# Designing a minibinder against a putative glutaredoxin

The target is Putative glutaredoxin.1 from Candidatus Dojkabacteria.

Target sequence: MNVRDDITKITMYSTSWCGDCVRARMFFDRFKIDYIEVDIEEQPDAEMVMRQLSGGRRSVPTIHIEYKDNAPADLLIEPDFNELAKTFLL

Starting binder sequence: MRRRRRRRSRRRRRWYRRIIREVVDWILEVLEEGSLNTELLEIVIEWAVDIAREFGLEWLLEEVKKILEKNNPELAEYLEKVIKEFEAE

Predicted complex (target, then binder):
């Protein structure tokens, strides 16, 4: 379920060992928010994409949010629950 | 590549407890603030009940009830419904 109608795609760049990524997974799962998860250690090209989006950072989780009607995308870097709620639930 | 993944990430109890504490803290903050719509707050309440049952945290349900009775009596009724349905299973 996508709680916001204007979001068309959510991509989470993560690693399987990342505890902070668990926070984001729990949030998305609880609120039934559909997302694509990409493990940057298993897909080296994905790490490059993540770094280009974040201006060179290798921070996980990094969450890329695409919107309808060509609205500018958003990027969340290591968001806490308050940032996740503000972004996806309001 | 180091093998830290299998040893450290499998210590799920330490980081899992941290994340669960973060969830509990966030749940209480959100219910006190009341900034989400009713449907979303109902989901938050359900999450609190799930966590309280899984970890034996009856104090959490008491705190949630206290907050809701003060701020949103309709959701306090919802909490009681969720607790009752959970116990009837």
């Amino acid at each position: 379920m996508n709680v916001r109608d204007d979001i068309t795609k959510i991509t989470m760049y993560s690693t399987s060992w990342c505890g902070d990524c668990v926070r984001a997974r729990m949030f998305f799962d609880r609120f039934k928010i559909d997302y694509i998860e990409v493990d940057i250690e298993e897909q080296p090209d994905a790490e490059m994409v993540m770094r280009q989006l974040s201006g060179g950072r290798r921070s996980v989780p990094t969450i890329h949010i695409e919107y309808k009607d060509n609205a500018p995308a958003d990027l969340l870097i290591e968001p806490d629950f308050n940032e996740l709620a503000k972004t996806f639930l309001l | 590549m180091r093998r830290r993944r299998r040893r450290r990430s499998r210590r799920r109890r330490r980081w899992y407890r941290r994340i669960i504490r973060e969830v509990v803290d966030w749940i209480l903050e959100v219910l006190e603030e009341g900034s989400l719509n009713t449907e979303l707050l109902e989901i938050v309440i359900e999450w609190a009940v799930d966590i309280a049952r899984e970890f034996g945290l009856e104090w959490l349900l008491e705190e949630v009830k206290k907050i809701l009775e003060k701020n949103n009596p309709e959701l306090a009724e919802y909490l009681e419904k969720v607790i009752k349905e959970f116990e009837a299973e």

Every structure and outcome here reflects a computer prediction of the interface, not a laboratory measurement.

## Near target F81 and the target's chain ends

Q: What does V23L, in the binder's first helix, do to the starting design?

A: Predicted affinity rises. Valine and leucine both rest against target F81, but the longer leucine probably fits the ring better. The gain comes even though binder I19 loses touch with target M26, and binder W47 with target F81. This design becomes the parent, the basis for further mutations and comparisons.

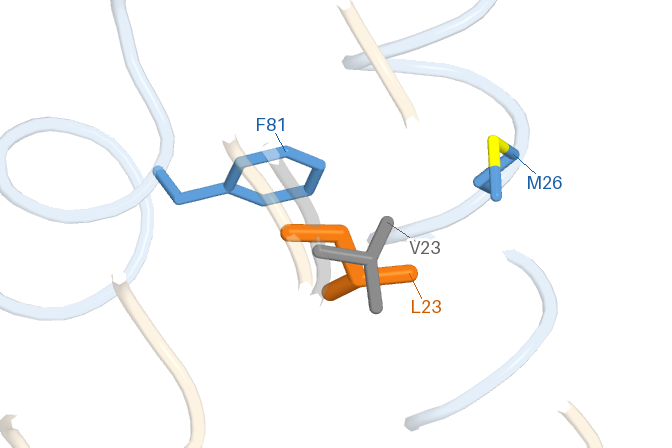
Binder V23L near target M26 and F81, with the old side chain in gray, the new one in orange and target residues in blue. Only one of the repeated predictions is pictured each time, with dashes for its possible hydrogen bonds; only those that persist from model to model count as bonds in the text.

Q: How does L40N, in the binder's second helix, compare?

A: The mutation is computed to be favorable. Leucine offered only nonpolar contact with target F31 and L89. Asparagine keeps those neighbors and hydrogen-bonds to target N2 and to the backbone of N2 and L90. Nearby, binder N37 gains hydrogen bonds to the backbone of target M1 and L90, while binder W26 loses one to target N82. A polar residue seems to suit the exposed backbone at the target's chain ends. The parent now carries V23L and L40N.

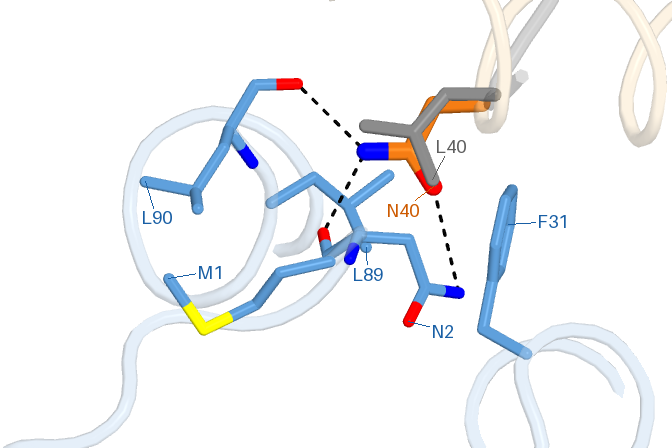
Binder L40N with target M1, N2, F31, L89 and L90.

## The face of the first helix

Q: What happens with binder E22Y?

A: Predicted affinity falls sharply. Glutamate forms a salt bridge with target R23 and lies against F81. With tyrosine, the binder cannot be placed reliably, so its contacts are unknown. The ring may be too bulky here.

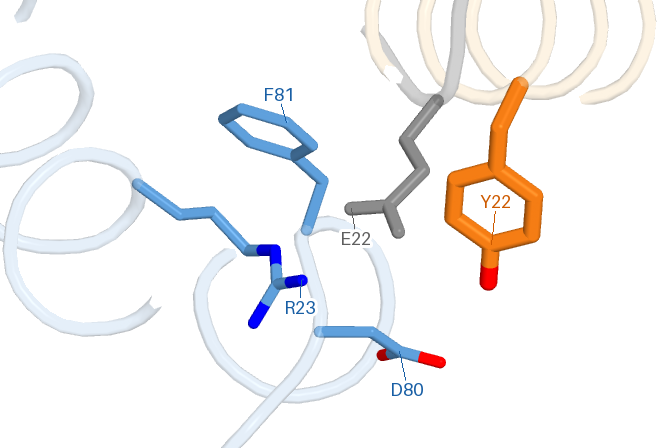
Binder E22Y, laid onto the parent's pose, with target R23, D80 and F81.

Q: And E22D at the same position?

A: The prediction hardly moves. Aspartate is shorter but keeps both the salt bridge to target R23 and the contact with F81. The parent retains E22.

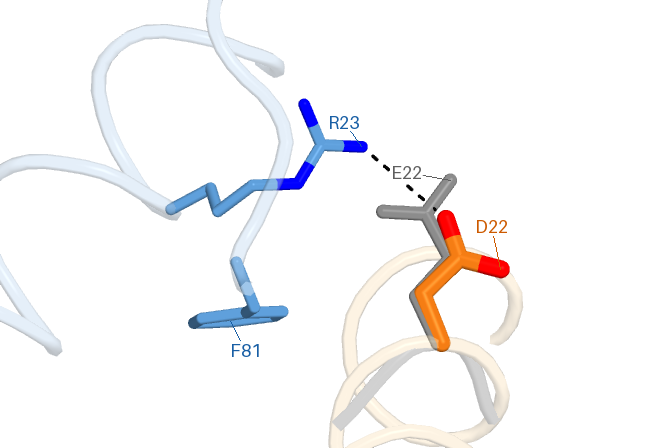
Binder E22D beside target R23 and F81.

Q: How does binder L23M fare?

A: It is computed to be neutral. Methionine meets target F81 as leucine does and also reaches M26. A flexible nonpolar chain of similar size appears to serve equally well, and L23 stays.

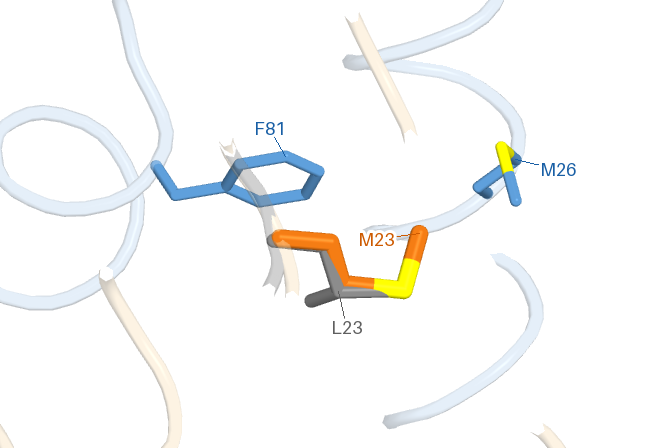
Binder L23M with target M26 and F81.

Q: What about removing a binder charge with E22A?

A: Predicted affinity holds steady. Alanine still touches target F81 but gives up the salt bridge to R23. Meanwhile, binder I19 reaches target G19, and binder R18 no longer sits near the like-charged target R23. Either the bridge is worth little or these changes offset its loss.

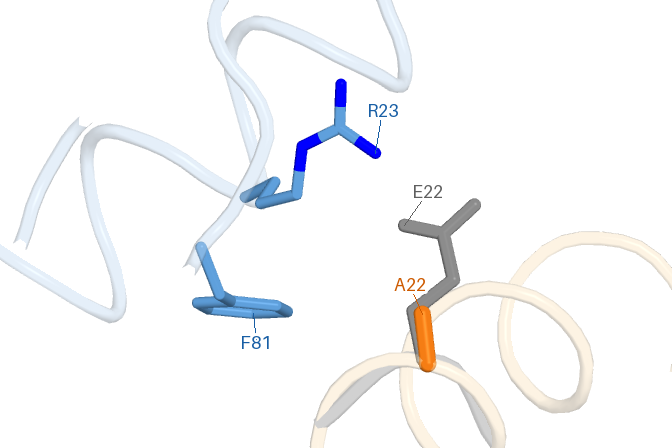
Binder E22A next to target R23 and F81.

Q: What comes of an aromatic ring at binder position 23, through L23Y?

A: This is computed to be strongly unfavorable. Tyrosine touches target F81 just as leucine does, and binder W26 even regains its hydrogen bond to target N82. The contacts do not explain the drop, though a rigid, polar-tipped ring may fit poorly here.

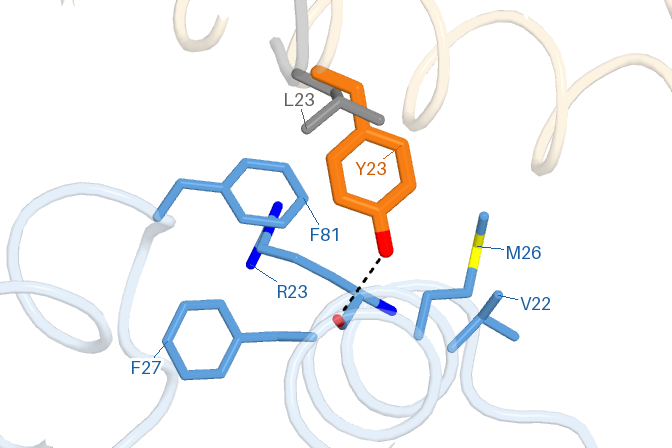
Binder L23Y among target V22, R23, M26, F27 and F81.

Q: What does I19Y do, one turn earlier in the binder's helix?

A: Predicted affinity falls. Isoleucine lies against target R23 and F81. Tyrosine instead contacts target G19 and hydrogen-bonds to D20 and the backbone of both. The binder repositions, losing the salt bridge from its R18 to target D20 and the backbone bond from its N37 to target L90. The new hydrogen bonds apparently cannot repay the disturbed packing.

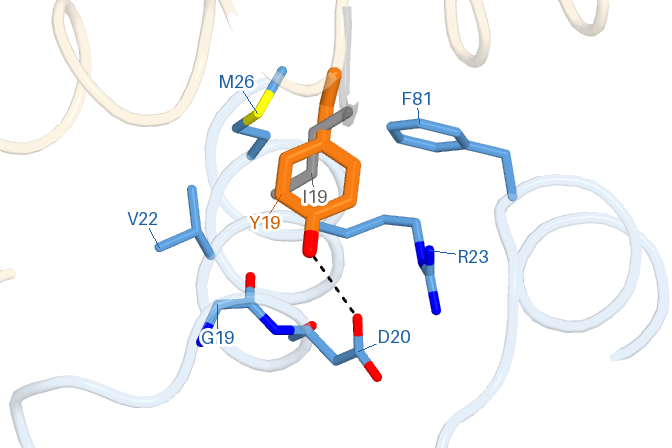
Binder I19Y with target G19, D20, V22, R23, M26 and F81.

## Nonpolar positions on both helices

Q: What is the effect of W47D in the binder's second helix?

A: The result is a steep fall in predicted affinity. Tryptophan spans target M26, R30 and F31, whereas aspartate makes no consistent contact. The binder settles differently, and its N37 lets go of target M1 and L90. A small charged group probably cannot replace the ring's broad surface, even with an arginine in the patch.

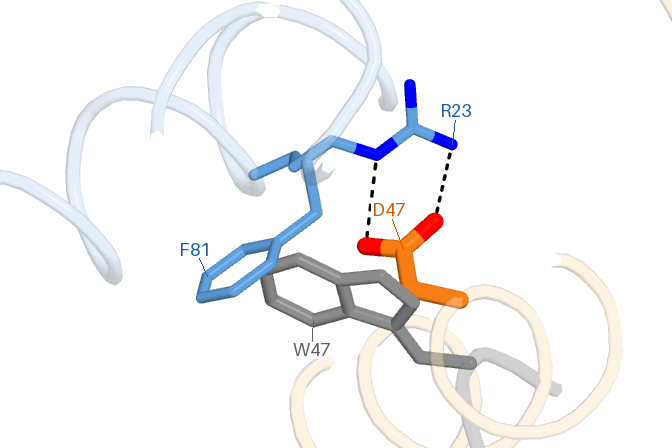
Binder W47D, with the parent laid onto the new pose and target R23 and F81 drawn.

Q: Back in the binder's first helix, how does L23Q compare?

A: It is computed to be unfavorable. Glutamine still reaches target F81, but its amide is likely a poorer partner for the ring than leucine's hydrocarbon. Farther away, binder L36 and N37 lose their contacts with target L89 and L90, respectively.

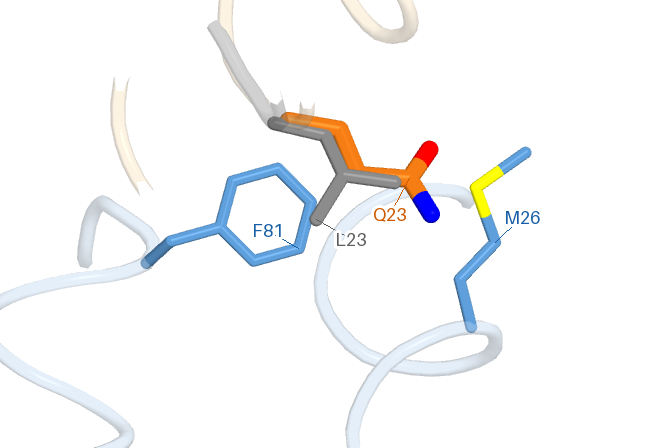
Binder L23Q near target M26 and F81.

Q: What follows from V44M in the binder's second helix?

A: Predicted affinity drops a long way. Valine only grazes target F31, while methionine contacts M1 in a rearranged complex. Binder L36 leaves target L89, and binder N37 loses its hydrogen bonds to target M1 and L90. A salt bridge forms between binder E33 and target K86, but binder E22 and E29 approach the like-charged target D20 and D80. The parent's arrangement may have no room for the longer side chain.

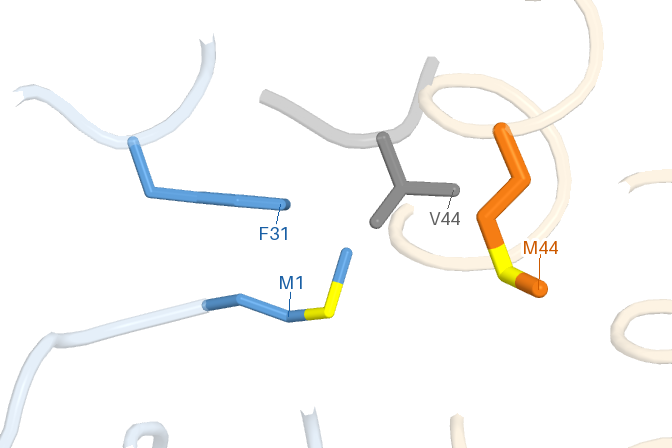
Binder V44M with target M1 and F31.

## Around the target's termini, R23 and F81

Q: What does E39Q change in the binder's second helix?

A: Very little, by the prediction. Like glutamate, glutamine hydrogen-bonds to the backbone of target M1 and touches N2, so the charge seems unnecessary. The parent keeps E39.

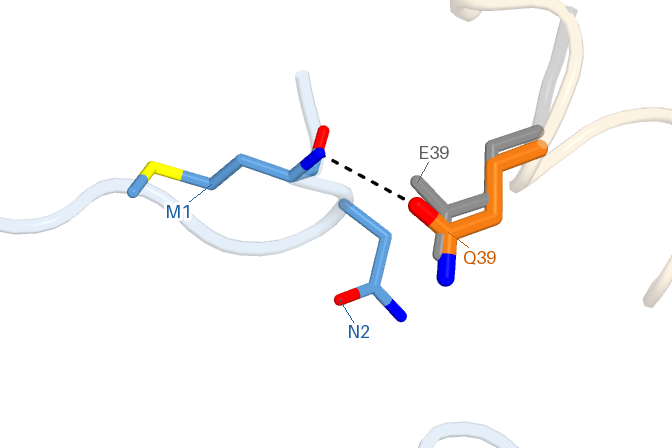
Binder E39Q beside target M1 and N2.

Q: How does the isomer swap I19L in the binder turn out?

A: Predicted affinity is essentially unchanged. Leucine keeps isoleucine's contacts with target R23 and F81 and adds V22 and M26. Binder R18 loses its salt bridge to target D20 but also escapes the like charge of R23. Either aliphatic shape appears to fit, and I19 remains.

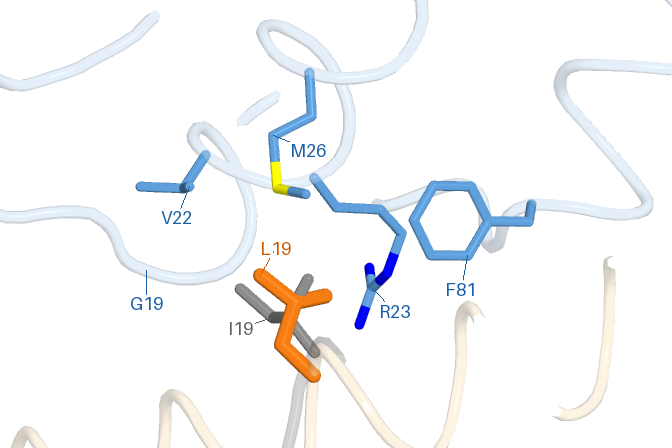
Binder I19L among target G19, V22, R23, M26 and F81.

Q: What about shortening binder position 40 with N40S?

A: The mutation is computed to be neutral. Serine keeps a hydrogen bond to target N2 but lacks asparagine's bonds to the target backbone and its contacts with F31 and L89. Binder N37 trades target L90 for N2. This suggests that being compact and polar matters more here than asparagine's full network. N40 is retained.

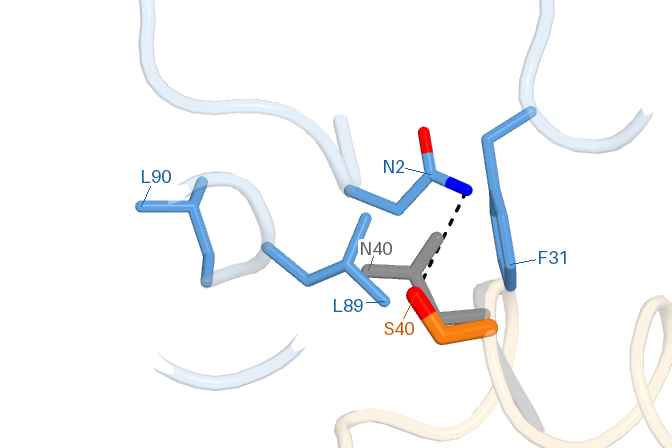
Binder N40S with target N2, F31, L89 and L90.

Q: How does binder L23T perform?

A: Predicted affinity falls heavily. Threonine still touches target F81, but binder I19 no longer does. Binder R18 loses its salt bridge to target D20, while binder W26 regains its hydrogen bond to target N82. Threonine is short like valine and polar like glutamine, and may combine their drawbacks.

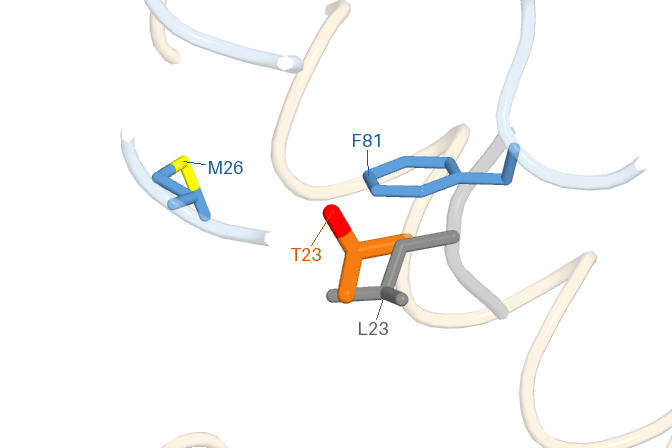
Binder L23T near target M26 and F81.

Q: What happens when the binder's acid becomes an amide in E22Q?

A: Predicted affinity stays level. The salt bridge to target R23 becomes a hydrogen bond, and the F81 contact persists. Together with the alanine result, this implies that tyrosine's problem was shape rather than lost charge.

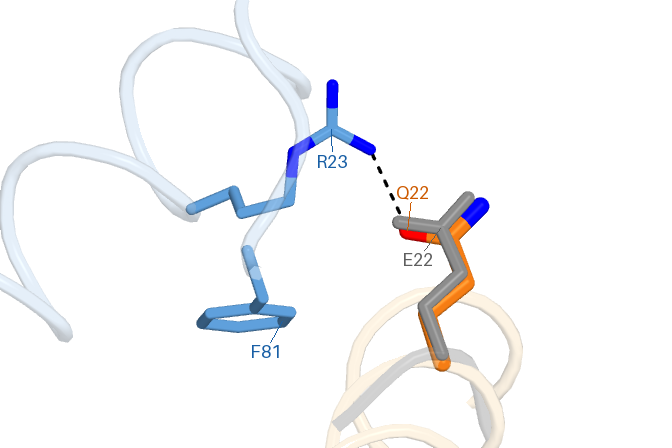
Binder E22Q next to target R23 and F81.

## Beside target R30

Q: What does D50Y do in the binder's second helix?

A: It is computed to make no appreciable difference. Aspartate's salt bridge with target R30 gives way to a glancing contact from tyrosine. The bridge may contribute little because water competes for exposed charges. The parent keeps D50.

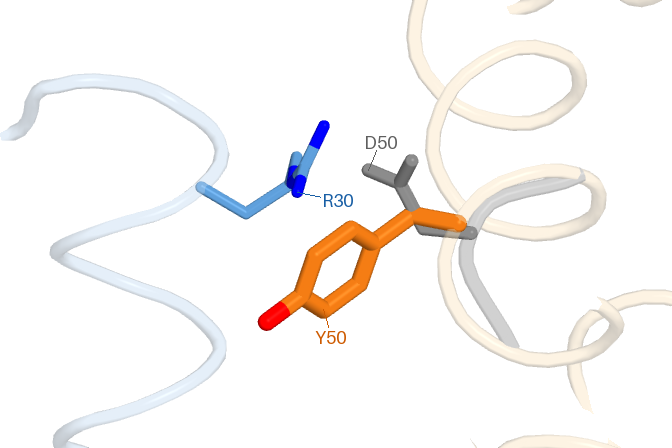
Binder D50Y with target R30.

Q: And reversing a binder charge with E46R?

A: Predicted affinity neither rises nor falls noticeably. Both side chains merely brush target R30, probably too lightly for charge to matter. Elsewhere, binder E39 gains contact with target M1, and binder N40 loses a hydrogen bond to target N2. The mutation is not kept.

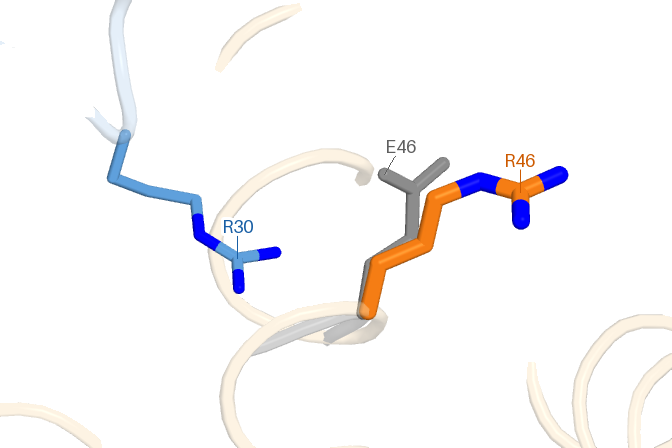
Binder E46R with target R30.

## What the target wants from a binder

The best design overall carries V23L and L40N. Its predicted affinity is far above the starting design's, and its interface is modelled with confidence.

Final binder sequence: MRRRRRRRSRRRRRWYRRIIRELVDWILEVLEEGSLNTENLEIVIEWAVDIAREFGLEWLLEEVKKILEKNNPELAEYLEKVIKEFEAE

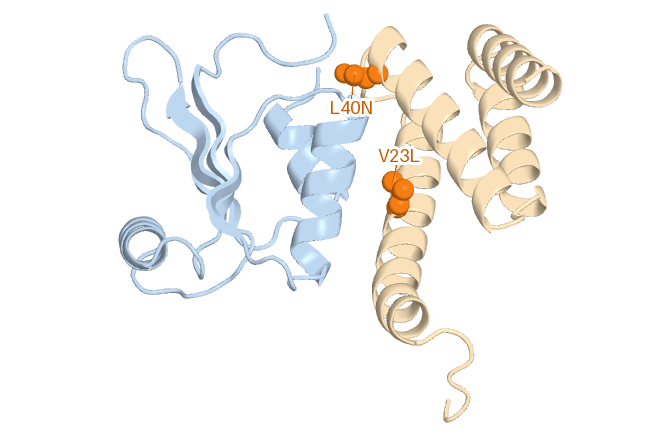
The final complex, with the target in pale blue, the binder in pale orange and side chains that differ from the start as orange spheres.

The predictions favor nonpolar cover over target F81 and F31. Binder position 23 does best with leucine or methionine, and position 19 accepts isoleucine or leucine. Binder W47 supplies a broad ring across target M26, R30 and F31. Binder W26 and I43 also line this surface, though neither was mutated.

At the target's chain ends, the predictions favor a compact polar side chain, asparagine or serine, at binder position 40, with binder N37 and E39 hydrogen-bonding nearby. Individual charges at binder positions 22, 39, 46 and 50 appear dispensable.

The choices computed to be unfavorable, and so best avoided, are tyrosine at binder position 19, 22 or 23, a short or polar residue at 23, methionine at 44 and aspartate at 47.